The target is a lysophospholipase L1-like esterase from Eubacteriales: MRYIPWSELRAWVKTHGRCWEQPEMLHFNWSCCGVSLRVRATLVVADFCAACGDEWDGIPDQPGVRKRQNWPWAAVFRAGEETPDRRFQITETQHSQLLFAAQQTDAQTLHVVKLTENAKTRLALRGIWLEGELEQLPEEPPKKRIELVGDSITCGFGNLTDMRDRFFYDADEDAWQAHGPLAARKLGMDWRMISISGICLARRGSLPMDYAMEDLYRYTDYPGQTAEGLQPQLWDFAAAPADYVVINLGTNDSTAAAFEGVPSPTSESFEQDYLRFLGMVRACNGPRTHIICALGSMDHYFFDSICRAVKKHCEETGDFNVSCLKYLRMSPADGFGACGHPSAATHRKMAEELCQHIARLEAGSSC

The starting design is a helical minibinder of 78 residues: PLDIIERIYNDDDLDDDERKEGLKRVGLALVRDGGDEEVLKQLKEAFKKVEEAIENGDDNVEELFKDVFDILAPYLLQ

Structure prediction before any mutation:
Amino acid sequence: MRYIPWSELRAWVKTHGRCWEQPEMLHFNWSCCGVSLRVRATLVVADFCAACGDEWDGIPDQPGVRKRQNWPWAAVFRAGEETPDRRFQITETQHSQLLFAAQQTDAQTLHVVKLTENAKTRLALRGIWLEGELEQLPEEPPKKRIELVGDSITCGFGNLTDMRDRFFYDADEDAWQAHGPLAARKLGMDWRMISISGICLARRGSLPMDYAMEDLYRYTDYPGQTAEGLQPQLWDFAAAPADYVVINLGTNDSTAAAFEGVPSPTSESFEQDYLRFLGMVRACNGPRTHIICALGSMDHYFFDSICRAVKKHCEETGDFNVSCLKYLRMSPADGFGACGHPSAATHRKMAEELCQHIARLEAGSSC
Amino acid sequence: PLDIIERIYNDDDLDDDERKEGLKRVGLALVRDGGDEEVLKQLKEAFKKVEEAIENGDDNVEELFKDVFDILAPYLLQ
């Protein structure tokens, strides 16, 4: 058995999502970031490096509730499978994880995926312990790509539970089973995600978070690189173009508006903030990317504002490669995830809605 | 993969730190996969003793490696 450090391993793998490298490791902090590798081996053990955050161990307002360490959750899949071979939590800064074991050395393609959010935890791959050989990944036809931009709903916050009133743990979150990644796999597309629970479109003084999605969108990994004491790098949109960008933002902005009362600075500015962000997304991706301006399924307070911003954008710039998608509101019949977030069943329905929307767009294009 | 732990344990070319790292990385990964938290706790305690013995230059390191191997042996026969 031998150790293959990242400096050698990098020639054999394909990275997914907005990853970034140091000489000794690959950082993959966004939900659904990861790597694919092909092995002919009896044993593959990952050498992970991680940084924990904290999480409440219960409802924060209740007596005796304290914070505990929060470590990343990840999974390993065999190519083409929807169910992971292993879903696991990192437990320490240097964590050895079994990815694959077999009695025979048949070729296998493995996908290693981070399931939980950027900014809460960090995850990196330093290398692998291998009993066998690495192989080149097979060449595959190019796939269309969806970029998913959002908040807790996009991340899959609480989608592993069916209890509305239960407080959230990262163990309850599985980004692989969130509606965006589900839709992408059903459509045979690649995807990447830029999403953080609680994030607004623009900064809201009524909420404690120091950044908004408009502050992060242009960067590869602003939270991860700044936490490492590095200058954040701009994302190279041209090297990995998106055919679709799906924006699902505004839910936390509506929470901010509710805290502000009447008049609400957020309510007064949201349409203009969205117009500005839509212009940024267009500028980053170029004219060929279709931008889907979505909202749901928790509330729709700002959906009319989104549609007005889209209309203004189209009229002012001549860019009509933009559409709106209002997700159907969650139904009690489908249950609720943690903290009243979409359940697994609701995420599957949202995935169907996104698939149908994209199918309509593609049918119109071929005409 | 069942014999990888046995090969590391018996490899005369490894020094004590190299043997400890190999057994720890692979052994912890295998026991975590099995989901037995009591065995995982026992294994971590056994590695702590090995690490302390190596650092202090104690003469019982071979016995402590045997304790690690004995904890792992039931998991290697599957």

The site lies mostly on the target's strands, where L43, V45, L98 and W129 offer nonpolar surface alongside the charged R86 and E131. Loops contribute M1 and E92. The starting binder meets this site mainly through helices 1 and 2.

Structures and effects on binding alike are a prediction model's estimates, presumably reasonable but never measured. Each step mutates the best design so far, the incumbent, and its mutations are carried forward only if the variant replaces it.

## Step 1: P1G/R7E/L76F

P1G/R7E/L76F is less likely to bind, by the model, and has no reliable placement. Binder P1 rests on target T42, R7 forms a salt bridge with target E131, and L76 has no steady partner. Glutamate at position 7 may repel E131, although the three mutations cannot be separated.

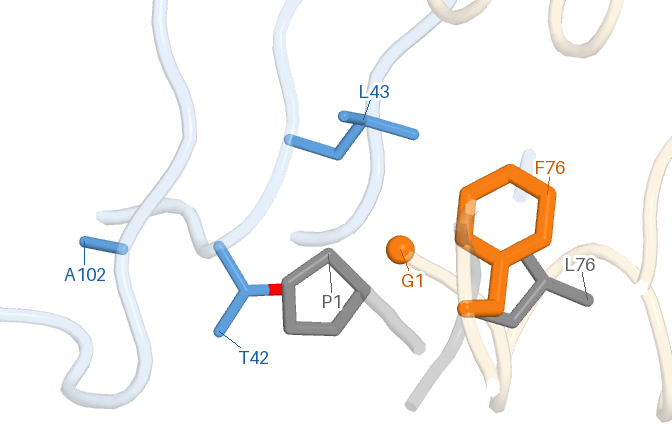
P1G and L76F are shown with target T42, L43 and A102, with old side chains gray, new ones orange and target residues blue. Each close-up shows one of several predicted models, with close polar atoms joined by dashes; the text goes by what most predictions agree on, which may be fewer bonds.

## Step 2: A29K

A29K lowers the predicted likelihood of binding. This helix 2 alanine nestles against target V45, S96, Q97 and L98, whereas the variant finds no clear position. A long, charged lysine probably does not fit so close a space.

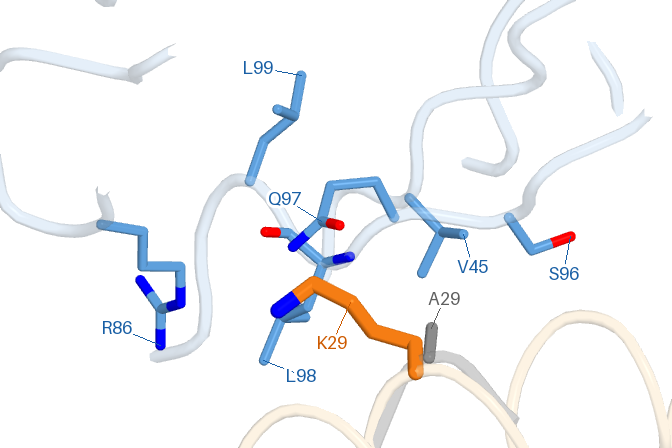
A29K is overlaid on the incumbent's pose near target V45, S96, Q97 and L98.

## Step 3: R7Y/V26W/L30A

The model rates R7Y/V26W/L30A less likely to bind and cannot place it confidently. Tyrosine removes the charge facing target E131, tryptophan enlarges the residue against target M1, and alanine shortens one that grazes target L98. Any of these could be responsible.

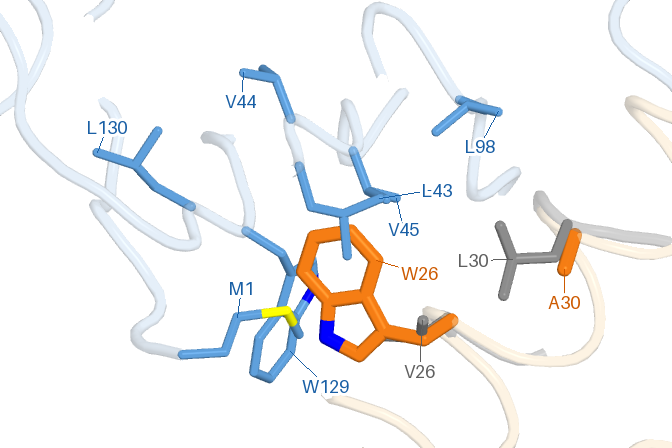
V26W and L30A are overlaid on the incumbent's pose near target M1, L98 and W129.

## Step 4: K44M

With K44M, predicted binding becomes less likely. K44, on helix 3, only brushes target E92, yet the variant's placement is uncertain. Lost charge attraction may matter, but so marginal a contact explains little.

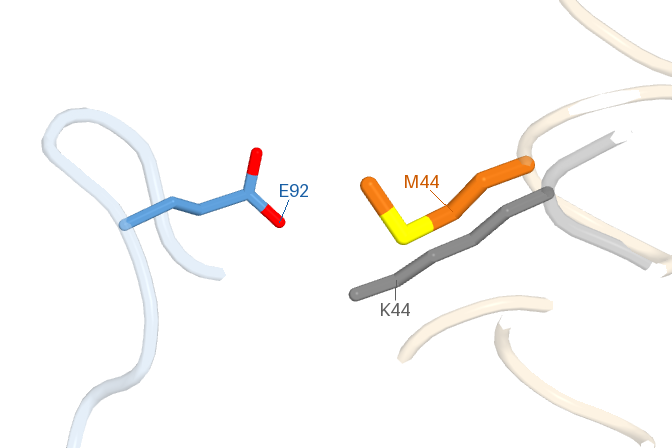
K44M is shown with target E92.

## Step 5: R7A

R7A is less likely to bind, according to the model. Alanine cannot keep the salt bridge to target E131, and no dependable complex emerges. This single mutation suggests that the arginine helps anchor helix 1.

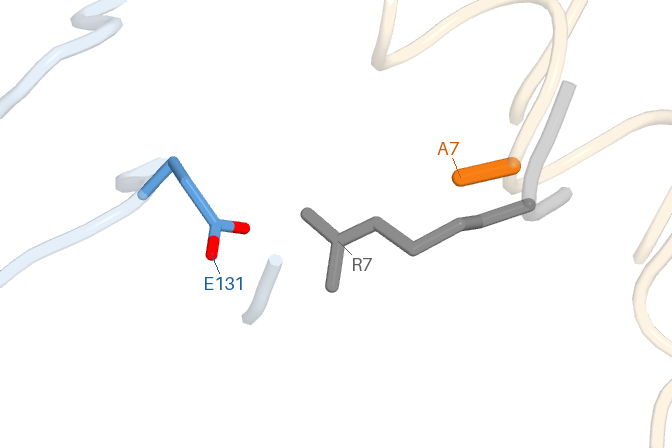
R7A is shown with target E131.

## Step 6: R25N/A29I/R32Y

R25N/A29I/R32Y reduces the modelled chance of binding and leaves the interface unresolved. Binder R25 lies against target W129, while R32 pairs with target E92, leans on H95 and hydrogen-bonds to the S96 backbone. Tyrosine forfeits that charge pair and isoleucine may crowd position 29, but no cause is isolated.

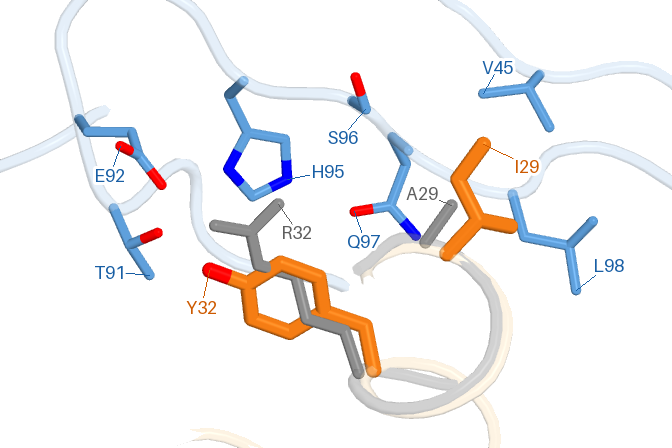
R32Y and A29I are overlaid on the incumbent's pose near target V45, E92, H95 and S96.

## Step 7: D33E

D33E makes binding less likely in the model. The aspartate forms a salt bridge with target R86 and touches L98, whereas the variant has no settled placement. Since the charge is preserved, the extra methylene presumably upsets the geometry.

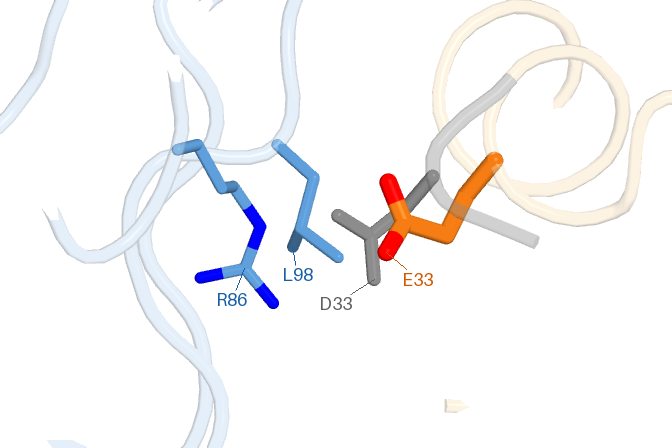
D33E is shown with target R86 and L98.

## Step 8: D33R

For D33R, the model finds binding less likely and offers no firm arrangement. A longer, positive side chain replaces the partner of target R86, plausibly turning attraction into repulsion. The starting design remains the incumbent.

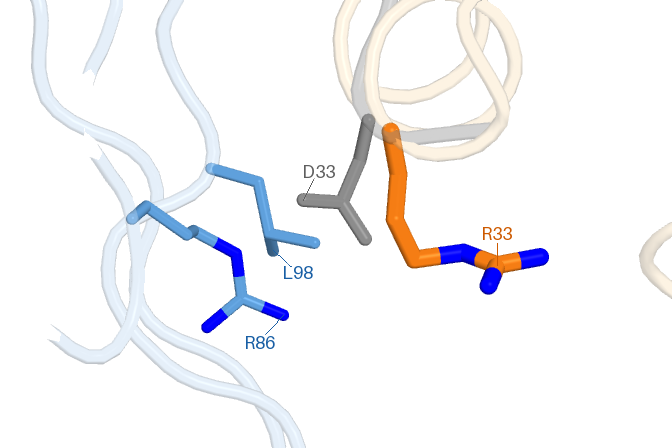
D33R is overlaid on the incumbent's pose beside target R86 and L98.

## Step 9: P74S

P74S is far more likely to bind, by the model, and becomes the incumbent. Neither residue at this helix 4 position makes steady contact with the target. New contacts appear elsewhere: binder I4 with target E131, E21 with target W129, and R25 with target Q94. Serine restores the backbone amide hydrogen that proline lacks, which may let the helices settle differently, but the contacts do not reveal the mechanism.

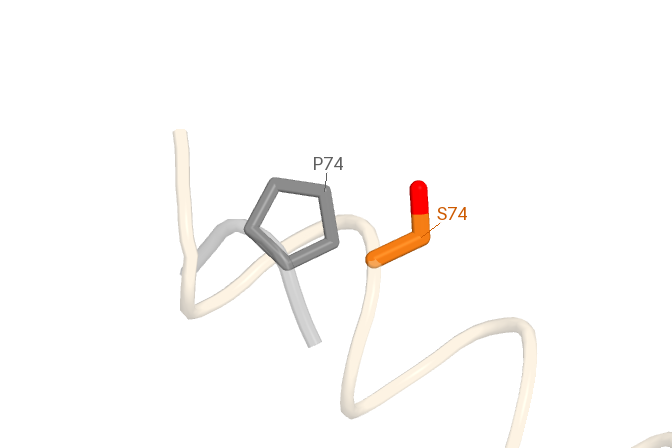
P74S is shown with no target residue close enough to draw.

## Step 10: V26F

V26F sharply lowers the predicted likelihood of binding. The helix 2 valine sits against target M1, and phenylalanine leaves the binder without a convincing position. Both are hydrophobic, so the ring's size or shape is the likelier problem.

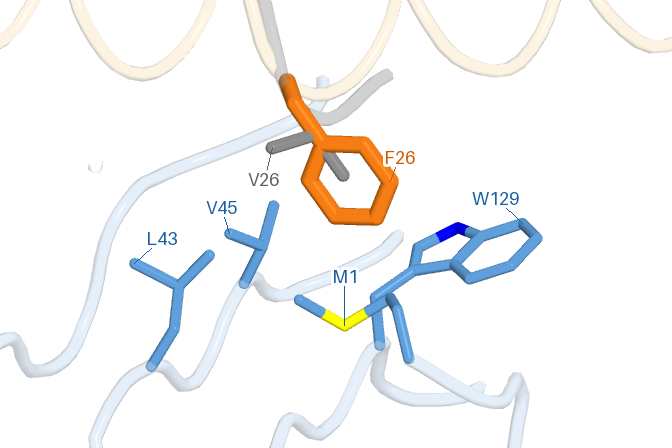
V26F is shown with target M1, L43, V45 and W129.

## Step 11: D33Y

The model judges D33Y much less likely to bind and cannot define its interface. Tyrosine cannot form aspartate's salt bridge with target R86, and it adds bulk beside target L98. Together with glutamate and arginine, it suggests that this position needs both a short side chain and a negative charge.

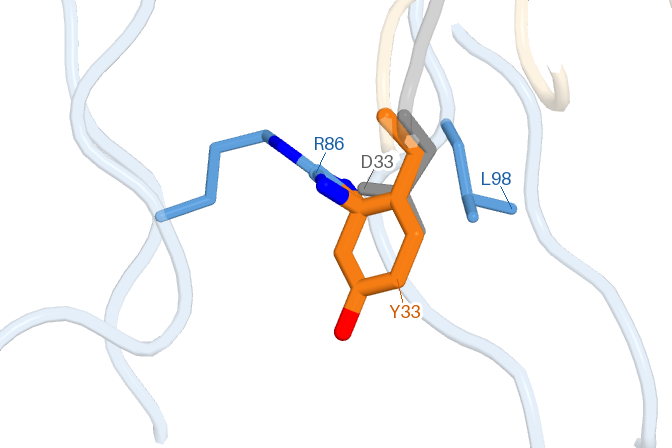
D33Y is shown with target R86 and L98.

## Step 12: R7F

With R7F, binding is far less likely in the model, and the placement is unreliable. Phenylalanine retains bulk but cannot pair with target E131. Every replacement tried here removes the positive charge, which points to the salt bridge as the useful feature.

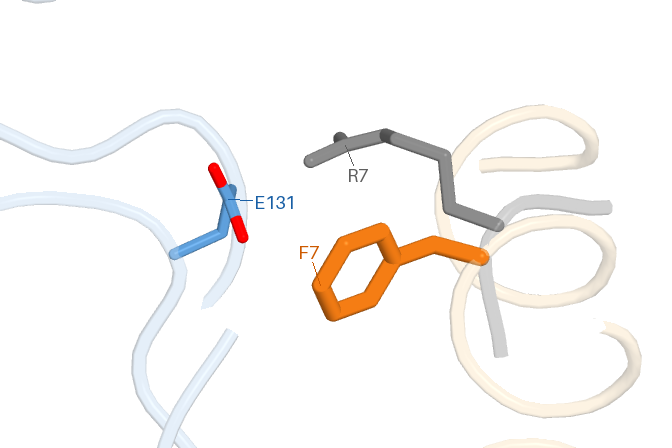
R7F is shown with target E131.

## Step 13: V26I/L30F/R32I

V26I/L30F/R32I is predicted to be much less likely to bind, with no trustworthy complex. Binder V26 and L30 meet target M1 and L98, respectively, and both grow larger. Isoleucine at 32 can reproduce neither the salt bridge to target E92 nor the hydrogen bond to S96. Crowding and lost polar contacts may both contribute.

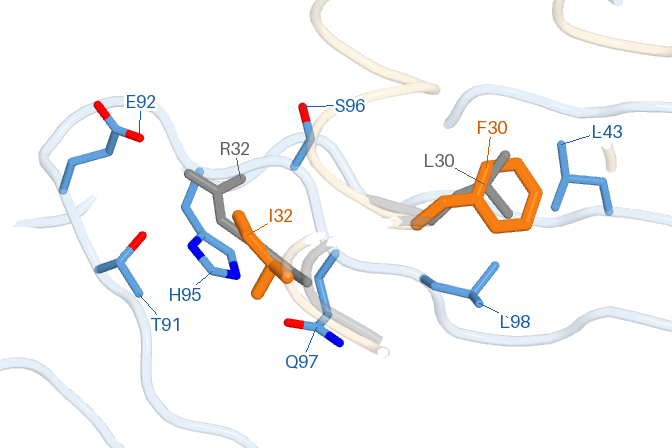
R32I and L30F are shown with target E92, H95, S96 and L98.

## Step 14: I8V/E21R/L30G

The modelled chance of binding falls steeply with I8V/E21R/L30G, and its contacts cannot be assigned. In the incumbent, I8 skims target M1, E21 lies against target W129, and L30 covers target L98. Glycine removes that cover and may loosen helix 2, though the shorter valine or the charge reversal could also matter.

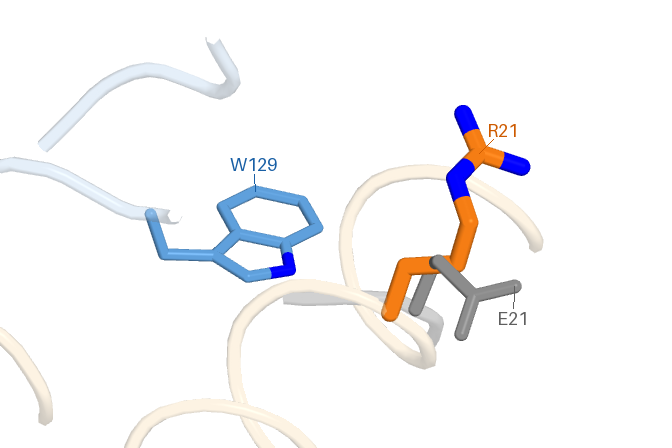
E21R is overlaid on the incumbent's pose beside target W129.

## Step 15: R25H

R25H makes binding more likely, by the model, and joins P74S in the incumbent. The arginine touches target Q94, S96 and W129 and hydrogen-bonds to Q94. Histidine gives up Q94, keeps S96 and W129, and adds a contact with target D47 and a hydrogen bond to S96. Binder I8 also closes on target M1, and V26 reaches target W129. The compact polar ring may let helix 2 sit more snugly on the strands.

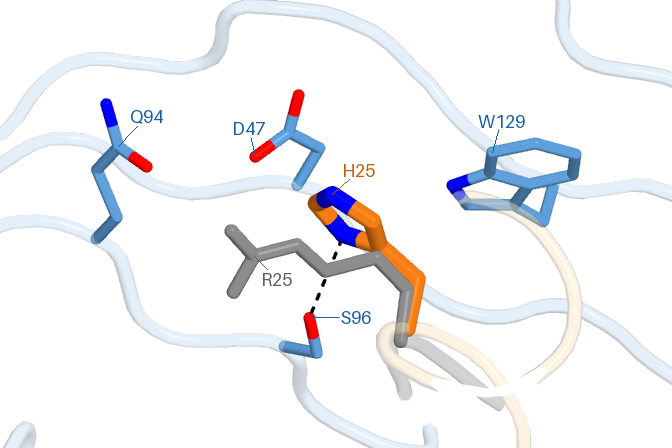
R25H is shown with target D47, Q94, S96 and W129.

## Step 16: P1M/D17E/G22A

P1M/D17E/G22A raises the predicted likelihood of binding, and all three mutations are kept. Binder P1 has no steady partner in the incumbent, whereas methionine reaches target L43. On helix 2, alanine rests on target W129, which glycine only grazed, while position 17 has no steady contact in either form. Binder L30 also regains its contact with target L98. Added nonpolar contact and alanine's preference for helices are plausible reasons, but no single mutation can be credited.

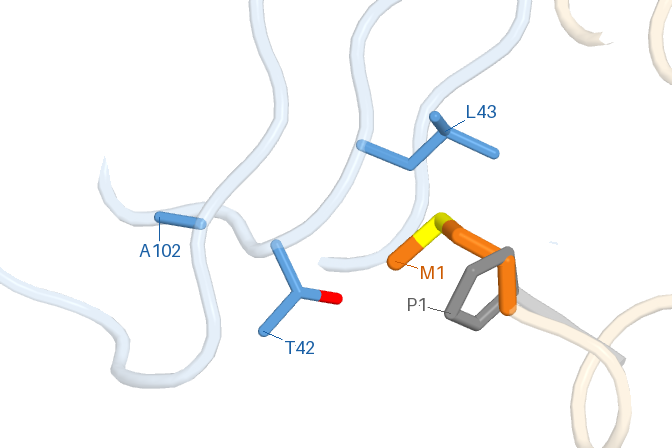
P1M is shown with target T42, L43 and A102.

## The resulting design

The best design carries P1M/D17E/G22A/R25H/P74S and, by the model, is far more likely to bind than the starting design: MLDIIERIYNDDDLDDEERKEALKHVGLALVRDGGDEEVLKQLKEAFKKVEEAIENGDDNVEELFKDVFDILASYLLQ

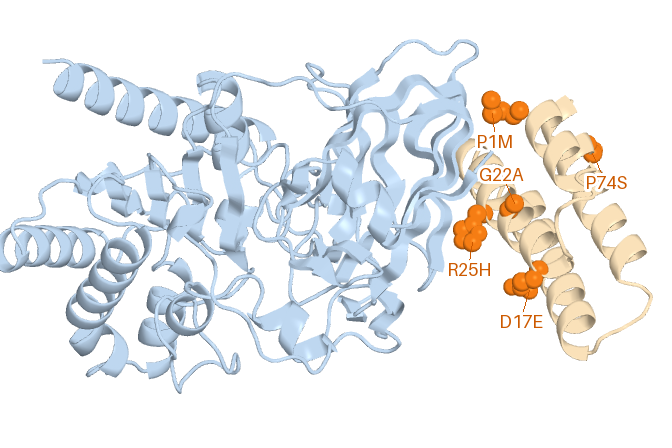
The final complex shows the target in pale blue and the binder in pale orange, with side chains that differ from the start as orange spheres.

Its interface is confidently predicted, with helix 2 supplying most of it. The predictions favor complementary charges: binder R7 against target E131, R32 and K44 against target E92, and the short D33 against target R86. Single mutations support R7, D33 and K44, whereas R32 is changed only in combination.

They also favor closely fitted nonpolar side chains. Binder M1, I4, I8 and V26 cover the patch formed by target M1 and L43, L30 meets target L98, and the small A29 fits beside target V45. Target W129 is met by binder E21, A22, H25 and V26, with histidine preferred to arginine at 25. Away from the interface, serine is strongly preferred to proline at 74.

By these predictions, a binder should avoid removing or reversing the paired charges, lengthening the acid at 33, placing an aromatic ring at 26, or putting a large side chain at 29.